Recognition of a Lentisphaerota histidine phosphatase family protein by a minibinder

The target is a histidine phosphatase family protein from a Lentisphaerota bacterium, or possibly one domain of it. Its site combines the nonpolar strand residues L48, L50 and I76 with neighboring loops that carry Y74, L96, P97 and the acidic E47, D99 and D101.

Target sequence: MKTLILQRHAKAEKDGDDDLCRPLTPVGLSDAAAQGEALRQLDVYPELILHSNAMRARQTAEIMAVKLELSQGYTIEDAELYNCDSCTLISIIRNLPDDVDSVLIVAHNPAVEIVADTLSLSGLGHFRPSEAAVCTFDISEWRSISQRSCTDNKFIAKSE

The binder, a 63-residue miniprotein, meets this site mainly through its first helix.

Starting binder sequence: MSPELVRKMKALVALRRAARRLPTEEDVRRLRRMLALVQNPGTRRTLRQGIAELEEKIRRGAQ

This is the structural model for those sequences.
Amino acid sequence: MKTLILQRHAKAEKDGDDDLCRPLTPVGLSDAAAQGEALRQLDVYPELILHSNAMRARQTAEIMAVKLELSQGYTIEDAELYNCDSCTLISIIRNLPDDVDSVLIVAHNPAVEIVADTLSLSGLGHFRPSEAAVCTFDISEWRSISQRSCTDNKFIAKSE
Amino acid sequence: MSPELVRKMKALVALRRAARRLPTEEDVRRLRRMLALVQNPGTRRTLRQGIAELEEKIRRGAQ
């Protein structure tokens, strides 16, 4: 069984001179903590967190790690996730080591919501900042991931 | 995905699983072999610290 959590980074400050360095807003910090608490209450604990090299994704991943009882050494940066397309995100997922059974990926729209919709049992729709999908698959190899192998999915909406 | 990233993921998962159960000397030996192959300094530090904690648990359990 494999568990994939796909998360859009939390709300970031407005564009400045360097897109990579835009930090989370105070609301973004709070939303990320709430999403981590929601996963904790569902007893969802990824073994690793993979995130893009954007500051907003790193900060989201760091907050999620604290809430999910992962030390920061278990957060892993992958620059290929930065504003990648859906085909790239699927390729990254399919090339995850099969020794890993559960992973949280913190990345960007539209790729996050497209891939979540492609792999889940039913359409999950638009992801607002910080929102996540928790999907389980009856597979032993990440390369075999498909919608047909999805056994359960939950969308973790943020509060209004 | 780079081979170094794959090695980091495998080593960290192995460490986490050993830390969440009763660790054995075989767990430590496997993790030391994985540590030898990982190049990233932050990951190496995490593995060294984790291995030391497992060794302490094993020593206390033996006494």
């Amino acid at each position: 069984m494999k568990t994939l959590i796909l998360q859009r980074h939390a709300k970031a400050e407005k564009d400045g001179d360097d897109d990579l360095c835009r930090p989370l807003t105070p609301v973004g910090l709070s939303d990320a903590a709430a999403q981590g608490e929601a996963l904790r209450q569902l007893d969802v604990y990824p073994e690793l967190i993979l995130h893009s090299n954007a500051m907003r994704a790193r900060q989201t991943a760091e907050i999620m790690a604290v809430k999910l009882e992962l030390s920061q050494g278990y957060t892993i940066e992958d620059a290929e996730l930065y504003n990648c397309d859906s085909c790239t995100l699927i390729s990254i997922i399919r090339n995850l080591p099969d020794d890993v059974d559960s992973v949280l990926i913190v990345a960007h729209n539209p790729a996050v919501e497209i891939v979540a919709d492609t792999l889940s049992l039913s359409g999950l729709g638009h992801f607002r900042p910080s929102e996540a999908a928790v999907c389980t698959f009856d597979i032993s190899e990440w390369r075999s991931i498909s919608q047909r192998s999805c056994t359960d999915n939950k969308f973790i909406a943020k509060s209004e | 995905m780079s081979p170094e990233l794959v090695r980091k993921m495998k080593a960290l998962v192995a460490l986490r699983r050993a830390a969440r159960r009763l660790p054995t000397e075989e767990d430590v030996r496997r993790l030391r072999r994985m540590l030898a192959l990982v190049q990233n300094p932050g990951t190496r530090r995490t593995l060294r610290q984790g291995i030391a904690e497992l060794e302490e648990k094993i020593r206390r359990g033996a006494q």

All structures and binding changes here come from a computational model, not from measurement. Each variant is compared with the parent sequence, the best design up to that point, and substitutions always refer to the binder.

The first variant is R17N. The original arginine forms salt bridges with the target's E47 and D101 and a hydrogen bond to its D99 backbone. Predicted affinity falls sharply. Asparagine only grazes E47, probably being too short to bond with this acidic cluster.

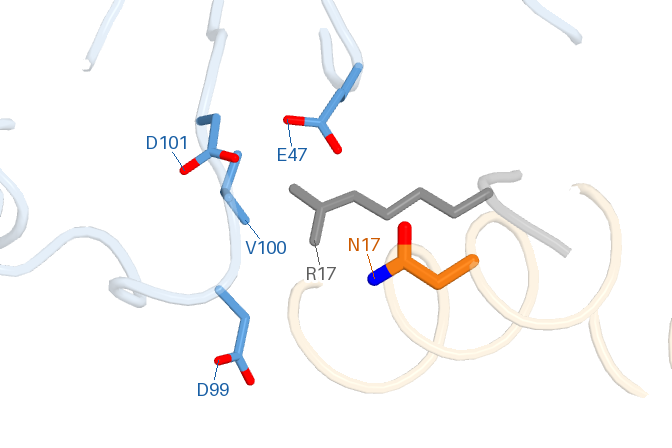
R17N beside target E47, D99 and D101, with the old side chain in gray, the new one in orange and target residues in blue. In every panel, a dashed line is a polar contact in that particular model; some don't hold up in repeat predictions, and the text doesn't count them.

M9I changes a methionine that lies against the target's L48, L50, L96 and P97. Computed binding goes down. Isoleucine keeps only P97, and the binder's L12 and V13 also lose target L48. A shorter side chain, branched near the backbone, seems unable to fill this hydrophobic patch.

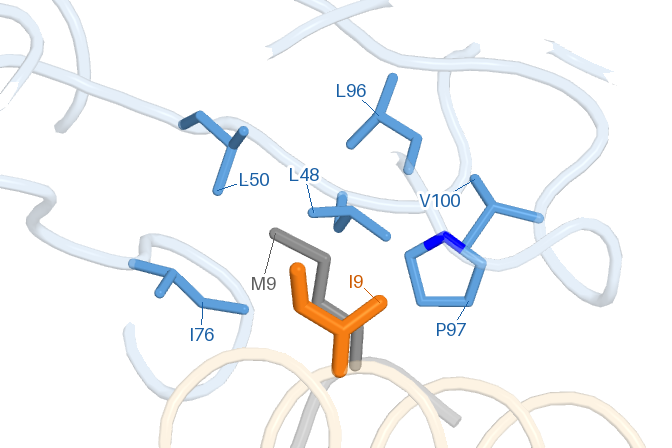
M9I with target L48, L50, L96 and P97.

M9L puts leucine on the same nonpolar patch and is predicted to diminish binding greatly. Leucine retains target L48, L50 and P97 and adds I76, but misses L96. Methionine's flexible, unbranched chain may fit better, though the contacts do not explain why leucine fares worse than isoleucine.

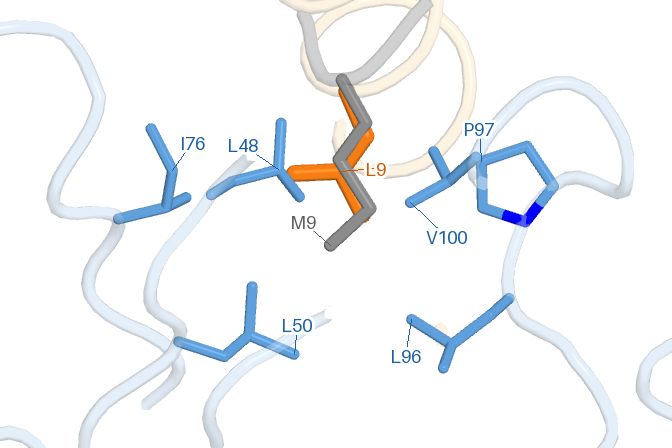
M9L with target L48, L50, I76, L96 and P97.

The next variant pairs L5H with R17N, replacing a leucine that touches target I76 and D78 along with the arginine at the acidic cluster. The pair is expected to reduce affinity severely, and the model cannot place the binder reliably. R17N is damaging alone, so the histidine's share is unknown.

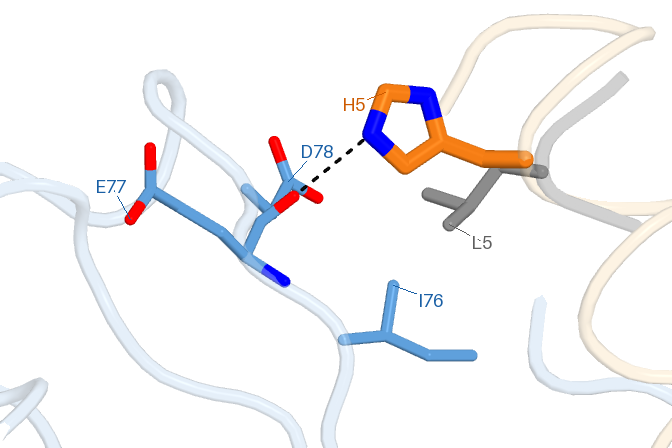
L5H with target I76 and D78.

R17M exchanges the arginine's bonds to target E47, D99 and D101 for a long, nonpolar side chain. Computed binding drops steeply, and no dependable arrangement of the complex emerges. Length without polar groups appears insufficient here.

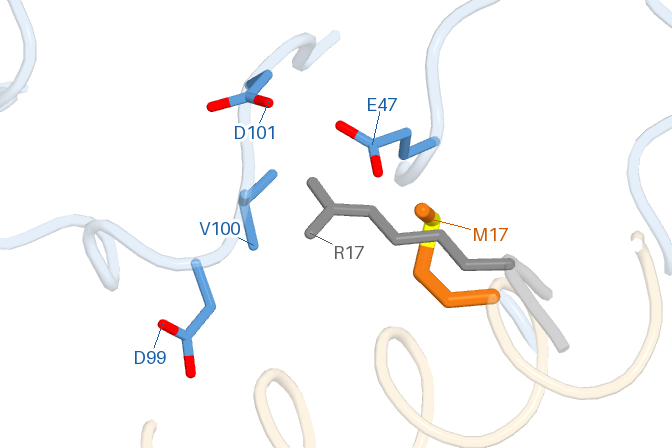
R17M with target E47, D99 and D101.

V6A trims a valine that only brushes the target's P97. Predicted affinity is essentially unchanged, and the parent sequence stays. Alanine brushes P97 too, suggesting that valine's extra methyl groups contribute little.

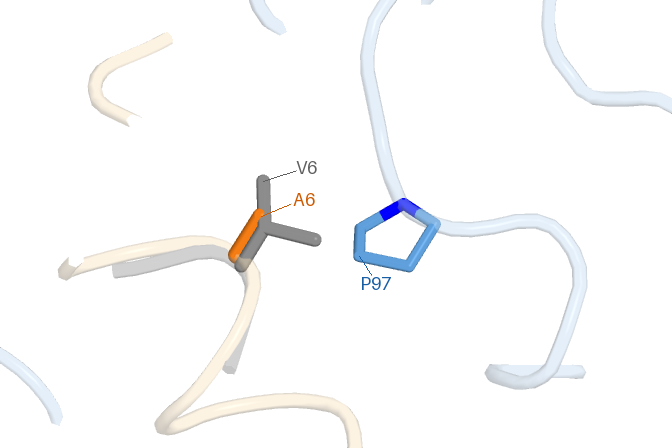
V6A with target P97.

K10R and L37E come together. The lysine rests against target P97 and D99, while the leucine, in the binder's second helix, has no lasting contact with the target. This variant is predicted to boost binding and becomes the parent sequence. Arginine keeps both contacts and adds a salt bridge to D99, whereas E37 stays clear of the interface. The bridge is a plausible cause, but neither substitution is tested alone.

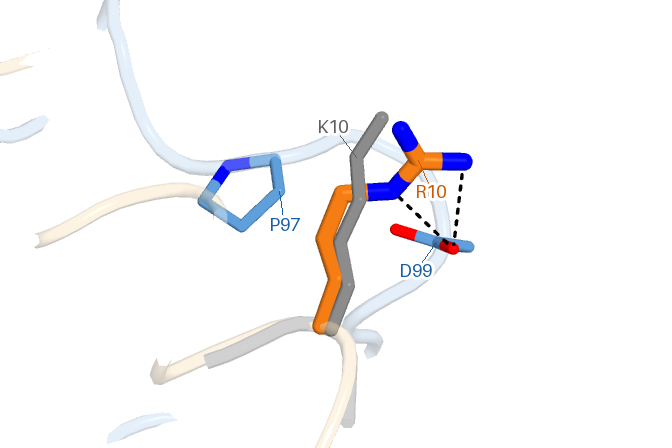
K10R with target P97 and D99.

On this background, V6K and L15F replace a valine now in contact with target P97 and a leucine at the fringe of target Y74. Predicted affinity falls a long way. Lysine hydrogen-bonds to the target's N95 backbone, phenylalanine scarcely meets Y74, and the binder's M1, M9 and R16 each give up an interaction. The helix may sit differently, but the loss cannot be assigned to either substitution.

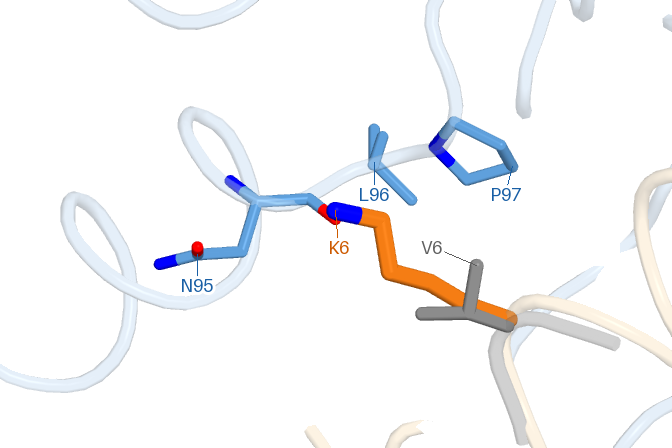
V6K with target N95, L96 and P97.

L15M alters only the leucine that skims target Y74. Computed binding goes down markedly. Methionine skims Y74 in much the same way, so the contacts leave this result unexplained.

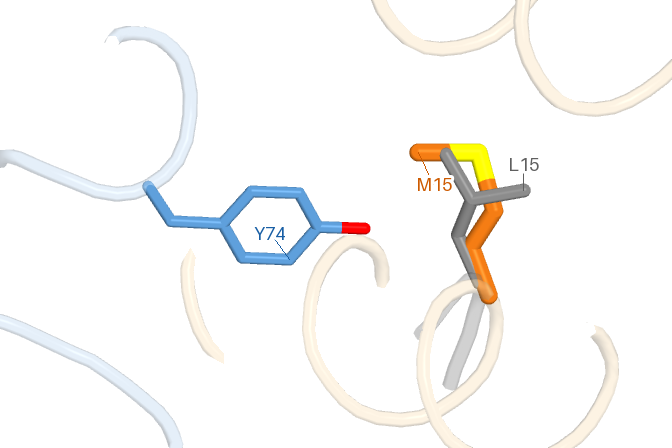
L15M with target Y74.

R17M returns, now in the parent sequence carrying R10 and E37, where R17 still bonds to target E47, D99 and D101. It is again expected to reduce affinity greatly. This time the complex can be modelled, and methionine makes only glancing contact with E47, consistent with its lack of a hydrogen-bond donor for the carboxylate.

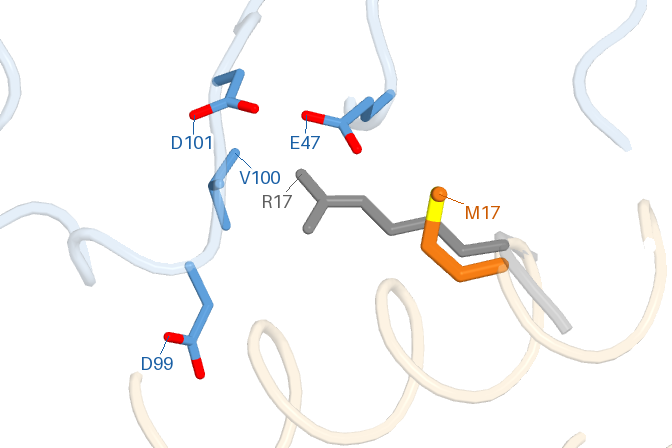
R17M with target E47, D99 and D101.

R10D with R17K changes both the arginine that bridges to target D99 and the one that bridges to E47 and D101. Predicted affinity plunges. The new aspartate puts a negative charge close to D99, while lysine keeps D101 and the D99 backbone but loses E47. Charge repulsion and the missing bridges could all contribute, and their effects cannot be separated.

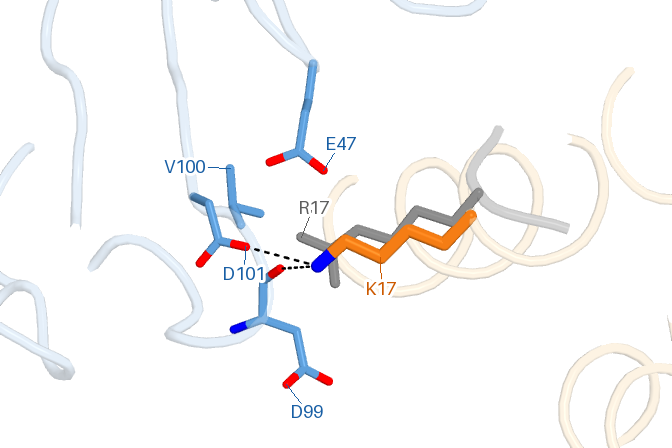
R17K with target E47, D99 and D101.

R17Q places a neutral amide where arginine engages the same acidic cluster. Computed binding holds about level, and the parent sequence is retained. Glutamine, one methylene longer than asparagine, hydrogen-bonds to target E47. Asparagine, methionine and lysine all lack such a bond in their models, which suggests that a polar link to E47 matters more than positive charge itself.

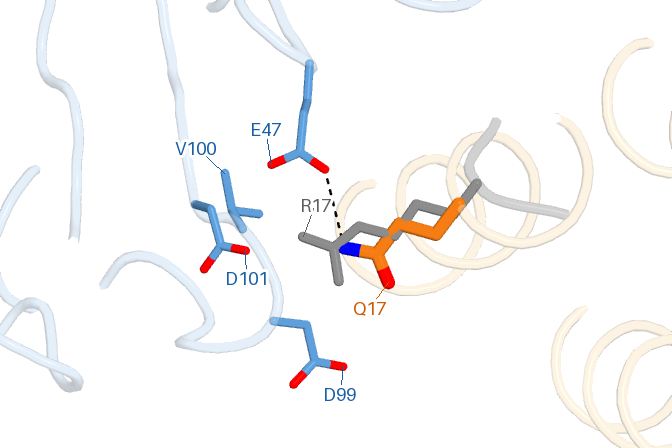
R17Q with target E47, D99 and D101.

R10Y replaces the arginine that lies along target P97 and pairs with D99. The substitution is predicted to diminish binding sharply. Tyrosine still touches both and adds a hydrogen bond to the target's D98 backbone, but the salt bridge is gone. This acidic loop seems to prefer a positive partner, as either lysine or arginine provides.

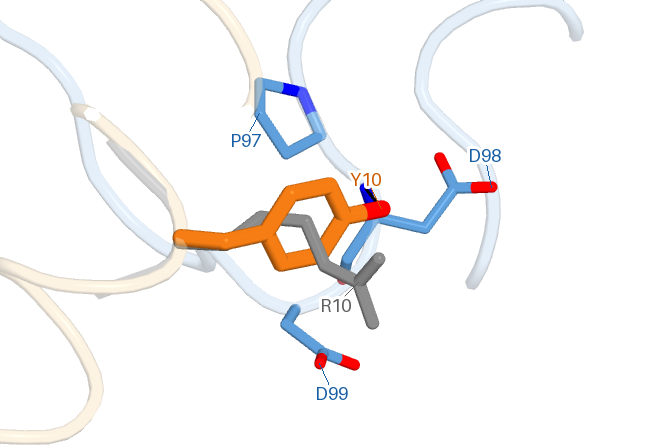
R10Y with target P97, D98 and D99.

M9Q swaps the methionine on target L48, L50, L96 and P97 for a polar residue of similar length. Predicted affinity falls heavily, and the binder's position becomes uncertain. Burying an amide among nonpolar groups would probably cost hydrogen bonds to water with little in return.

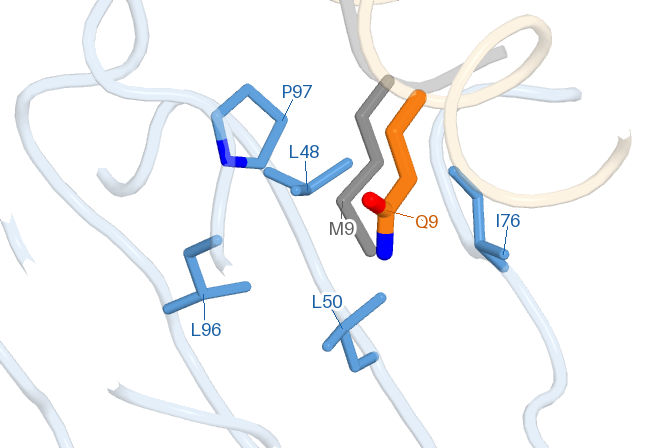
M9Q with target L48, L50, L96 and P97.

L5I changes the branching of the leucine that contacts target I76 and D78. It is expected to enhance affinity and is carried forward. Isoleucine itself keeps only D78, while the binder's M9 trades target L50 for I76 and its M1 loses target I92. A subtle reseating of the helix is possible, but the contacts offer no clear reason for the gain.

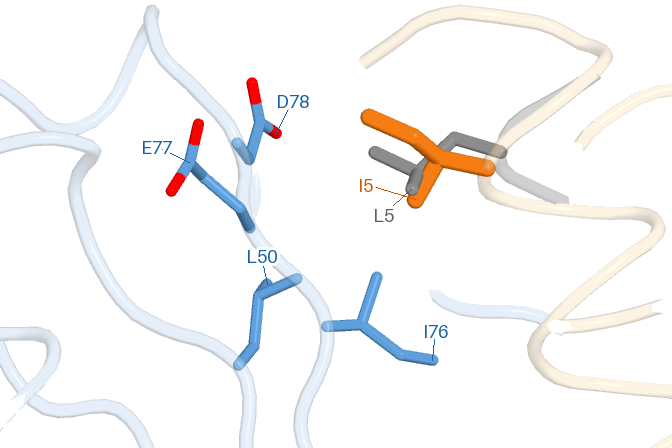
L5I with target L50, I76 and D78.

K8R lengthens a side chain that only just reaches target I76. Computed binding goes up, and R8 joins the parent sequence. Arginine now lies against I76, as does the binder's I5. The binder's L12 and R16 lose backbone hydrogen bonds to target Y74, and R16 gains a bond to the target's E69 backbone. Fuller coverage of I76 may account for the improvement, since R8 forms no salt bridge.

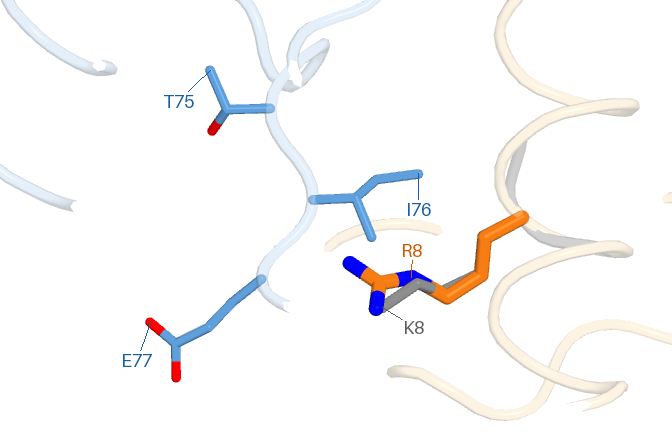
K8R with target T75, I76 and E77.

I5V removes a methyl group from the isoleucine touching target I76 and D78. Predicted affinity hardly moves, and isoleucine is kept. Valine makes only faint contact with target L50, I76 and D78, so close packing at this position appears dispensable.

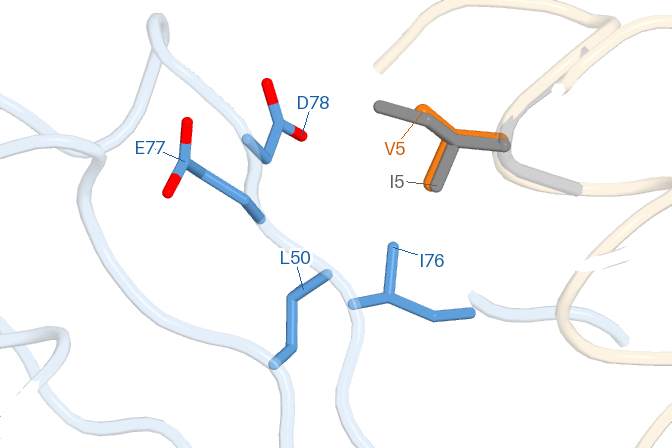
I5V with target L50, I76 and D78.

The best design carries L5I, K8R, K10R and L37E. Its predicted binding is far stronger than that of the starting sequence, and its interface is modelled with confidence.

Final binder sequence: MSPEIVRRMRALVALRRAARRLPTEEDVRRLRRMLAEVQNPGTRRTLRQGIAELEEKIRRGAQ

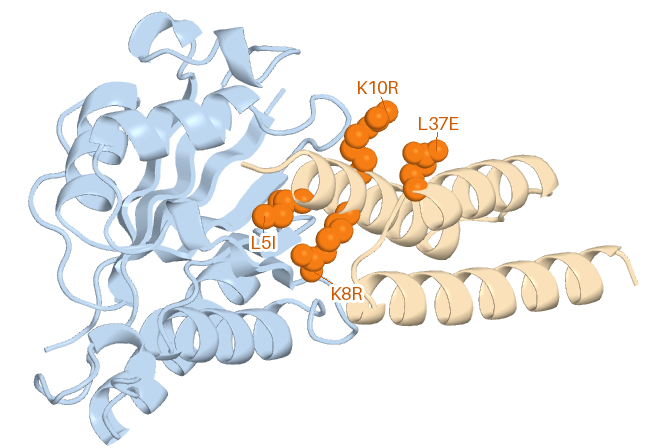
The final complex, with the target in pale blue, the binder in pale orange and side chains that differ from the start as orange spheres.

For this target, the predictions favor a helix with a hydrophobic center and polar side chains facing the acidic loops. At the center, the binder's M9 reaches target L48, I76, L96, P97 and V103, and branched or polar replacements are best avoided. The binder's L12 and V13 extend the contact over L48, and its R16 meets target E69, L70 and Y74, although none of these binder residues is varied. Near target I76, the model prefers arginine at binder position 8 and isoleucine or valine at position 5.

On the acidic side, binder position 10 favors a positive residue, with arginine bridging to target D99, as R30 of the second helix also does. Tyrosine fares poorly at position 10, as does the variant containing aspartate. Position 17 favors a long polar side chain that bonds to target E47, either arginine or glutamine, over a short or nonpolar one. At the margins, valine or alanine serves at position 6, and the predictions favor keeping leucine at position 15 despite its slight contact with the target.